# Reshaping a minibinder against an Aspergillus CS domain-containing protein

The binder covers a stretch of loops, short strand segments and helix on a CS domain-containing protein from Aspergillus. This surface combines aromatic and aliphatic side chains with exposed backbone and an acidic patch.

Target sequence: MSTLPRILWSQTAHNQDHNQNCITMVLQGDKILPSDITLTPTSFSLNGEKCACSFELYDEINHMQPSYEFDGGWLVVKVPKKSLSGLYWPTLTREQLPFIVTDFNRTVEVDDQDIISLEWFNSDSHHQL

Starting binder, 66 residues in three helices: SKKEIEMQRYILLKIIIIKRYYKLGDIKMIKEVINVSVKYLQMNFGSELSDEELKERFYKVVRNLQ

The two are predicted to dock like this:
């Protein structure tokens, strides 16, 4: 009986350096190996001994060019986006899945205007005691 | 709490992405980012705010980018 992994995902997007347009997925699950992963241009499948899942991606990837490495005991899958536009995906998957969460260890540069914008987001009457 | 810190980090990340599409003038993508972000917030954090209230907060940010 297979369980669902936890997937922490992040992306890079770069207009002028097309090698910086990648999706990264950290697969937190038991006994996941690169041979358990199947990629198509629009989908991800994991069929491992202990963990299994599959889902449709938001947009296309260069599915023949994945890289795999282990970091802290978790399998990390990195794959280029097919589009060279340098645009961020709004989400990883076409359908919202509870086992897929955003990886905060891949931060973009945050400036003062971003912090002000977050304050605007939070500034409603909800903040008053 | 750790949950609220994670929620605030998620919101900040989505604001940054919205700003990128705002600079491009891509209103359709701004709407899409907001919609998926509201769904994520409800699914993962169970926000006290309704979907409509969360969307309005994101649109408030967009209006203040001018």

All structures and outcomes here come from computation, and none has been tested experimentally. Each round makes replacements in the incumbent, the best binder so far.

## Round 1: Leu12Asn/Glu32Gln/Tyr40Gly

Binder Leu12, in helix 1, rests against target Val110, Asp114 and Leu118. In helix 2, Glu32 touches target Pro90 and hydrogen-bonds to Tyr58, while binder Tyr40 meets target Gln96 and Val101 and bonds to the Thr102 backbone.

The binder carrying Leu12Asn/Glu32Gln/Tyr40Gly is predicted to underperform the incumbent by far. No reliable pose emerges. Losing two large nonpolar surfaces is a plausible cause, but the three effects cannot be separated.

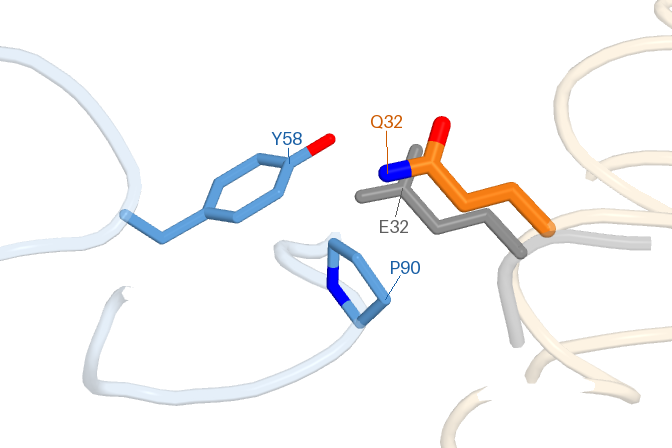
Glu32Gln, overlaid on the earlier pose beside target Tyr58 and Pro90, with the old side chain gray, the new one orange and target residues blue. In every panel, a dashed line is a polar contact in that particular model; some don't hold up in repeat predictions, and the text doesn't count them.

## Round 2: Lys19Arg

Binder Lys19, in helix 1, forms a salt bridge with target Asp114. Relative to the incumbent, Lys19Arg strengthens the modelled association.

Arginine bridges both Asp111 and Asp114 of the target and leans on Gln113. Its broad guanidinium group probably spans the two carboxylates better than a single amine can. The replacement is carried forward.

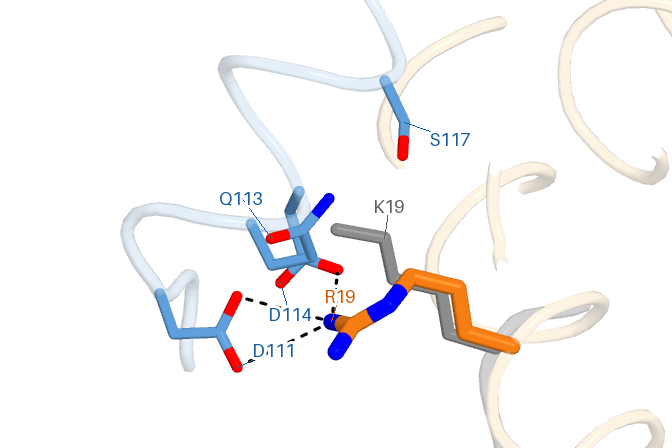
Lys19Arg with target Asp111, Gln113, Asp114 and Ser117.

## Round 3: Leu24His/Lys39Arg/Leu54Glu

Each binder helix takes one replacement. Leu24 sits against target Leu87, while Lys39 and Leu54 only graze target Gln96 and Phe121, respectively. The predicted outcome for binding is a decline.

His24 has no lasting contact, and the other two positions stay marginal. Binder Arg57 gains a hydrogen bond to target Asn122, but binder Lys60 stops packing against target Trp120. Trading leucines for polar residues near hydrophobic partners may explain the cost.

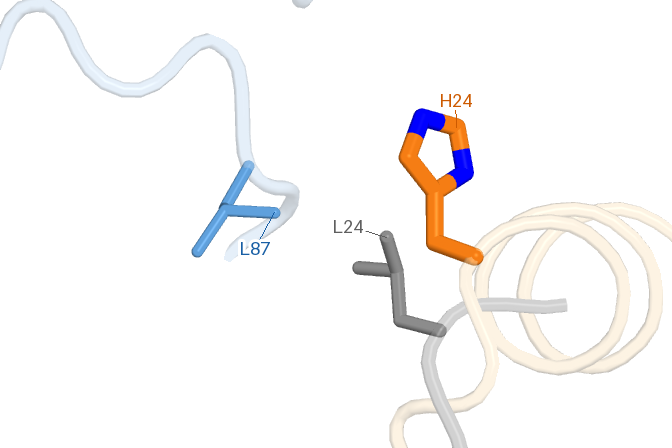
Leu24His beside target Leu87.

## Round 4: Gln8Ser/Arg20Lys/Tyr40Phe

Binder Gln8 hydrogen-bonds to target Asn122, Arg20 lies against target Tyr88, and Tyr40 engages target Val101 and the Thr102 backbone. With all three replaced, computed affinity falls far below the incumbent's.

Lys20 still meets target Tyr88, but Ser8 only brushes target Leu118, and Phe40, lacking a hydroxyl, shifts to target Gln96. The two missing hydrogen bonds are likely contributors.

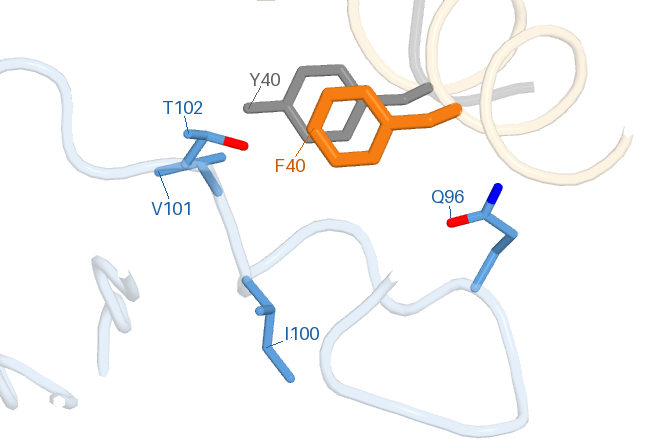
Tyr40Phe with target Gln96, Ile100, Val101 and Thr102.

## Round 5: Gln8Asn

This replacement shortens the helix 1 amide that bonds to target Asn122. If the binder acquires Gln8Asn, the complex is expected to be less stable.

The hydrogen bond survives, so the contacts do not explain the decline. Glutamine's extra reach may allow a more comfortable geometry.

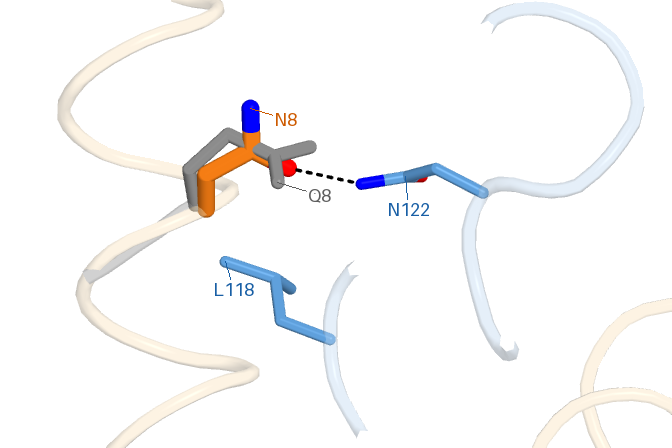
Gln8Asn near target Leu118 and Asn122.

## Round 6: Leu24Ile/Asn44Gln/Asn64Arg

Binder Leu24 contacts target Leu87, Asn44 in helix 2 skims target Gln96 and Val101, and Asn64 in helix 3 rests on target Trp120. The binder with these three replacements is predicted to outperform the incumbent.

Ile24 and Arg64 keep the same partners, while Gln44 reaches the backbone of target Pro98 with a hydrogen bond. Binder Arg19 and Lys60 give up some packing. The new bond or arginine's fit against an aromatic ring could help, though neither is isolated here. All three replacements are kept.

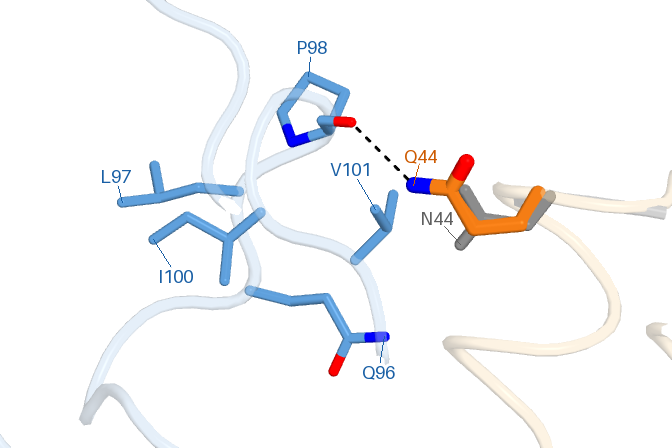
Asn44Gln with target Gln96, Pro98 and Val101.

## Round 7: Arg19Lys/Lys60Arg/Arg64Asn

Two binder positions revert: Arg19, which bridges target Asp111 and Asp114, and Arg64, which lies on target Trp120. Binder Lys60, bonded to target Trp120 and Ser123, becomes arginine. Together, these weaken the modelled association.

Lys19 bonds to target Gln113 and Ser117 but retains only the Asp114 salt bridge. Arg60 adds a bond to the target Phe121 backbone. Asn64 still touches target Trp120, although binder Val61 no longer does. The lost Asp111 bridge probably contributes, consistent with round 2.

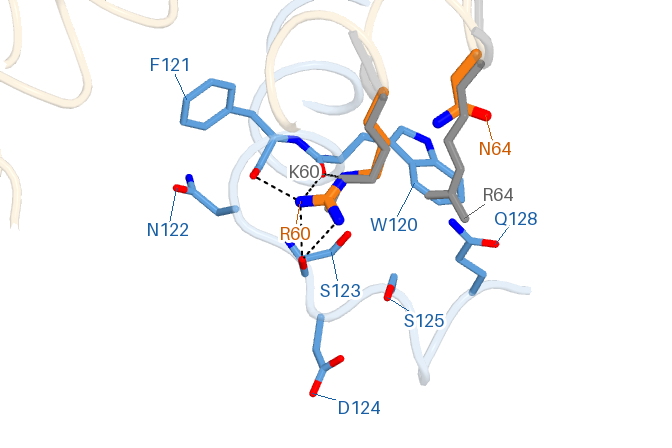
Lys60Arg/Arg64Asn with target Trp120, Phe121, Asn122 and Ser123.

## Round 8: Arg9Thr/Lys14Arg

In binder helix 1, Arg9 lies against target Phe104, and Lys14 bonds to the target Pro90 backbone. Both are replaced, and the predicted outcome is essentially no change in binding.

Both contacts persist, which may explain the tolerance, although binder Val36 slips off target Pro90. The incumbent stays.

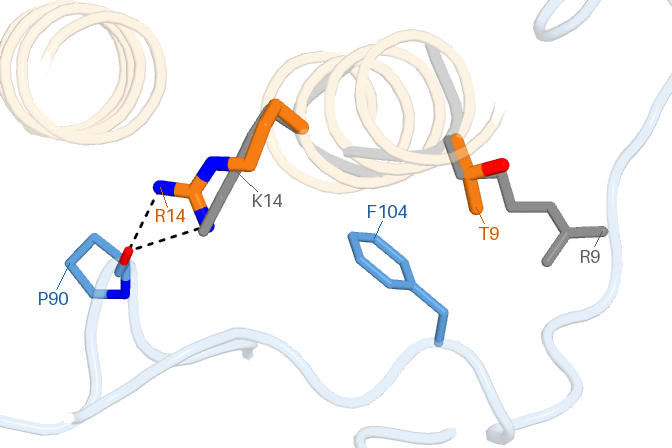
Arg9Thr/Lys14Arg with target Pro90 and Phe104.

## Round 9: Glu6Thr

Binder Glu6, early in helix 1, also touches target Phe104. Computed affinity with Glu6Thr shows no real departure from the incumbent's.

Threonine meets the same ring, suggesting that this contact needs no negative charge. The replacement is not adopted.

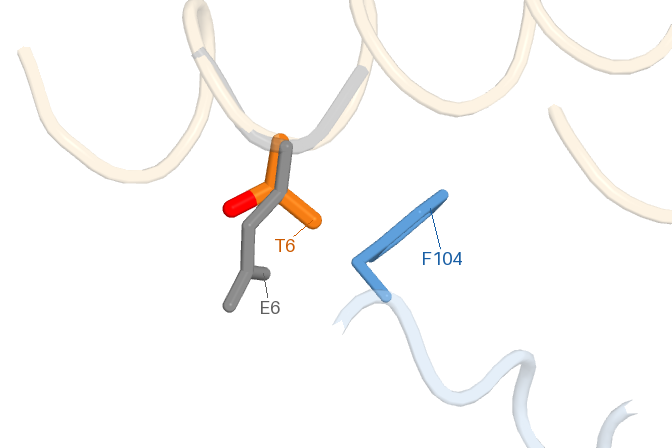
Glu6Thr beside target Phe104.

## Round 10: Ile17Met/Val36Asn/Lys39Pro

Binder Ile17 meets target Tyr88, Val36 sits against target Pro90 and Thr91, and Lys39 grazes target Gln96. With these replacements, the complex is expected to be much less stable.

Met17 keeps its partner, Asn36 loses target Pro90, and both Asn36 and Pro39 contact target Gln96. Several contacts appear elsewhere, but proline probably disrupts helix 2, and asparagine may suit the nonpolar site poorly.

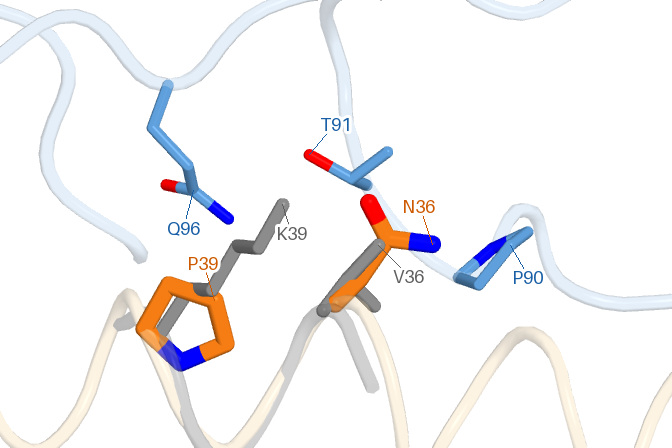
Val36Asn/Lys39Pro with target Pro90, Thr91 and Gln96.

## Round 11: Glu6Asn/Tyr10Arg

Binder Glu6 and Tyr10 both touch target Phe104, and Tyr10 also covers target Thr102. The binder carrying Glu6Asn/Tyr10Arg is predicted to fall far short of the incumbent.

Asn6 loses steady contact, whereas Arg10 keeps both partners and adds a bond to the target Thr102 backbone. That bond may be poor compensation for an aromatic ring, though Asn6 could share the blame.

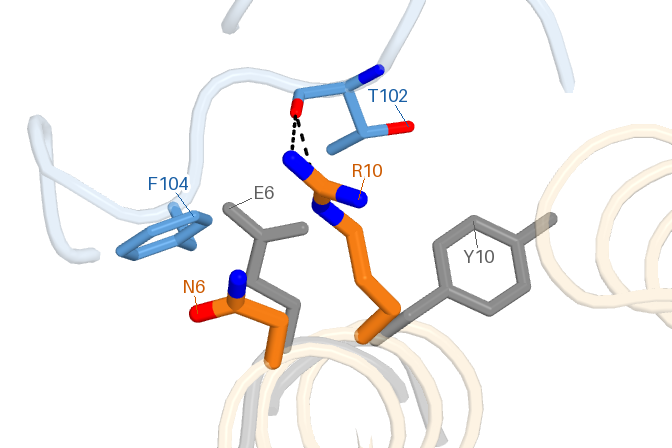
Glu6Asn/Tyr10Arg with target Thr102 and Phe104.

## Round 12: Gln44Thr

Binder Gln44 hydrogen-bonds to the target Pro98 backbone. Relative to the incumbent, Gln44Thr leaves the modelled association about the same.

Threonine makes no lasting contact, so the bond seems dispensable, and the gain in round 6 may owe more to the other replacements. Gln44 stays.

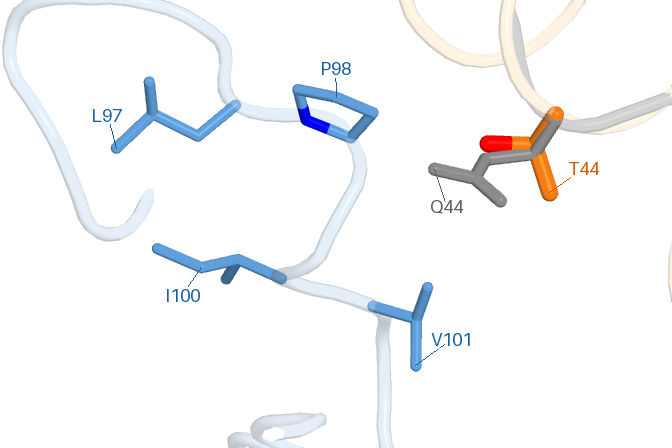
Gln44Thr with target Leu97, Pro98, Ile100 and Val101.

## Round 13: Glu4Pro/Glu32Asp/Tyr40His

Binder Glu4 has no steady partner, Glu32 engages target Tyr58 and Pro90, and Tyr40 holds target Val101 and Thr102. All three change, and the predicted outcome is a steep decline in binding.

The shorter Asp32 loses its contacts, and His40 turns to target Gln96. Binder Val36 and Gln44 also lose contacts. Pro4 remains off the interface but might disturb helix 1. A loosened helix 2 is a likely part of the explanation.

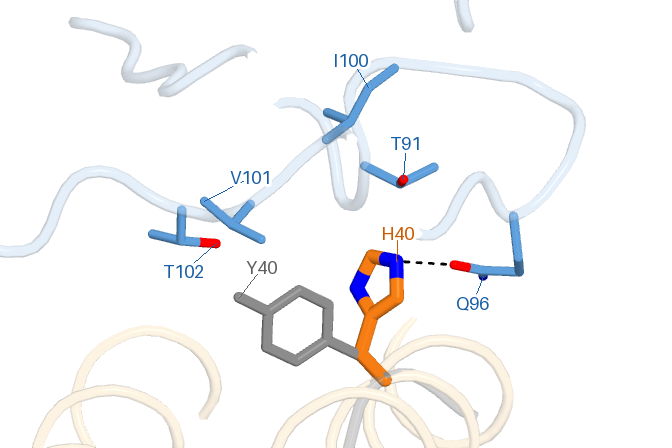
Tyr40His with target Gln96, Val101 and Thr102.

## Round 14: Arg9Lys

Binder Arg9, lying against target Phe104, is exchanged for another long, positive residue. Computed affinity is about level with the incumbent's.

Lysine touches the same ring, as threonine does in round 8, so this position appears permissive. Arg9 is retained.

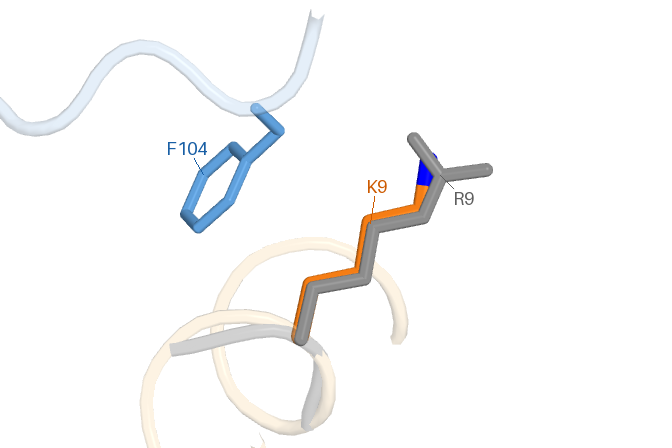
Arg9Lys beside target Phe104.

## Round 15: Val61Phe

Binder Val61, in helix 3, nestles among target Ser117, Trp120 and Phe121. If it becomes phenylalanine, the complex is expected to be less stable.

Phe61 loses target Phe121, and binder Lys60 loses its bond to the target Trp120 backbone. Despite new contacts elsewhere with target Leu129, the ring seems too bulky for this site.

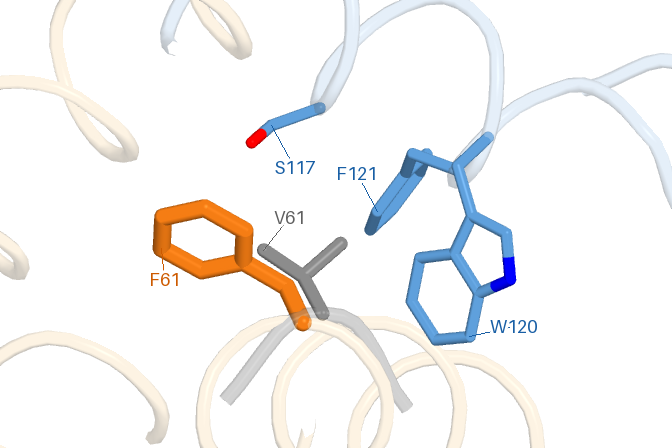
Val61Phe with target Ser117, Trp120 and Phe121.

## Round 16: Leu13Tyr/Ile16Lys/Val33Leu

Binder Leu13 scarcely reaches target Thr102 and Val108, Ile16 contacts target Val108 and Asp114, and Val33 rests on target Pro90. The binder with these replacements is predicted to underperform the incumbent.

Tyr13 bonds to target Gln11 and touches Thr102 and Phe104. Binder Lys16 adds a salt bridge to target Asp114 and a backbone bond to Glu109. Leu33 keeps target Pro90, but binder Glu32 loses it. The added contacts leave the decline unexplained; partly burying a lysine or crowding Pro90 might outweigh them.

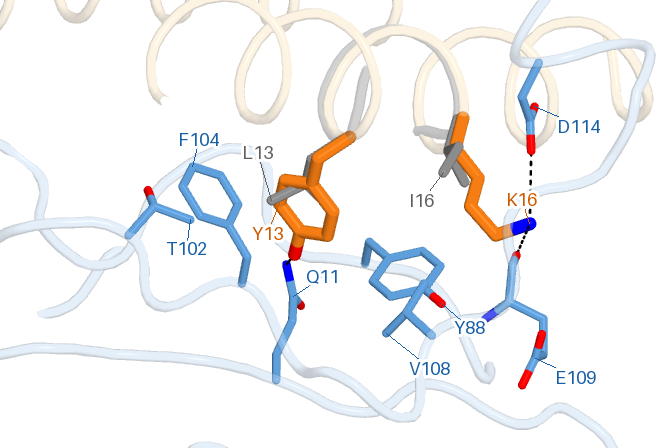
Leu13Tyr/Ile16Lys with target Gln11, Phe104, Glu109 and Asp114.

## Round 17: Leu13Arg/Lys39Asp

Binder Leu13 only skims target Thr102 and Val108, as Lys39 does target Gln96. Relative to the incumbent, Leu13Arg/Lys39Asp strengthens the modelled association.

Arg13 lies along target Thr102, Phe104 and Val108 and bonds to the backbones of Asp103 and Arg106. Binder Arg19 regains packing against target Asp114, and the binder Val36 backbone bonds to target Gln96. Asp39 stays peripheral, so Arg13 is a plausible source of the gain, although neither is tested alone. Both are kept.

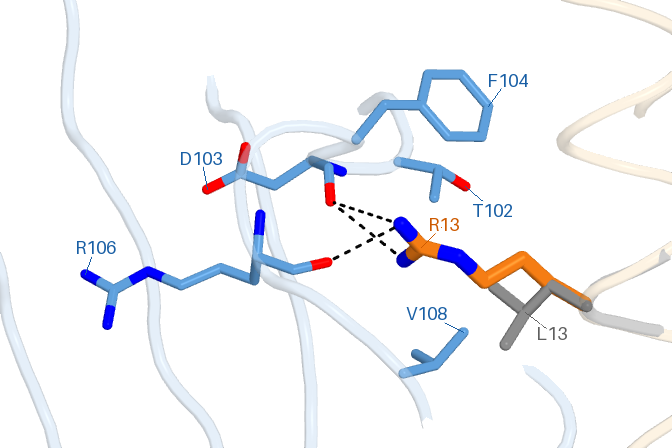
Leu13Arg with target Thr102, Asp103, Phe104, Arg106 and Val108.

## Leu13Arg/Lys19Arg/Leu24Ile/Lys39Asp/Asn44Gln/Asn64Arg

The best design overall combines rounds 2, 6 and 17. It is predicted to bind far better than the starting binder, with a confidently modelled interface.

Final sequence: SKKEIEMQRYILRKIIIIRRYYKIGDIKMIKEVINVSVDYLQMQFGSELSDEELKERFYKVVRRLQ

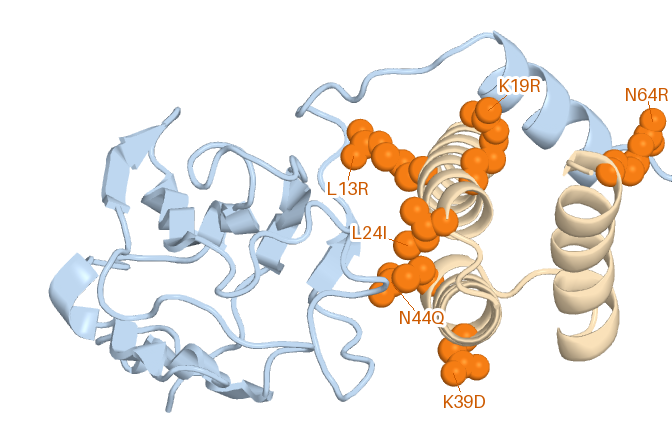
The final complex, with the target pale blue, the binder pale orange and side chains that differ from the start as orange spheres.

## What this target wants from a binder

In binder helix 1, the predictions favor long side chains that reach polar partners: Arg19 for target Asp111 and Asp114, Gln8 for target Asn122, and probably Arg13 for the backbone around target Phe104. Grouped replacements suggest keeping Tyr10 aromatic and positions 12, 16 and 24 aliphatic.

In helix 2, they favor Glu32, Val36 and Tyr40, whose hydroxyl apparently anchors it to the target Thr102 backbone. Every variant lacking Tyr40 fares much worse, though always with other replacements. In helix 3, compact Val61 suits the space beside target Trp120 and Phe121, and Arg64 may help cover the tryptophan.

Binder positions 6, 9, 14 and 44 tolerate some variation. The predictions argue against a bulky ring at 61 and a shorter amide at 8 and, less directly, against proline within helices and polar residues at nonpolar contacts. Extra contacts alone do not ensure better predicted binding.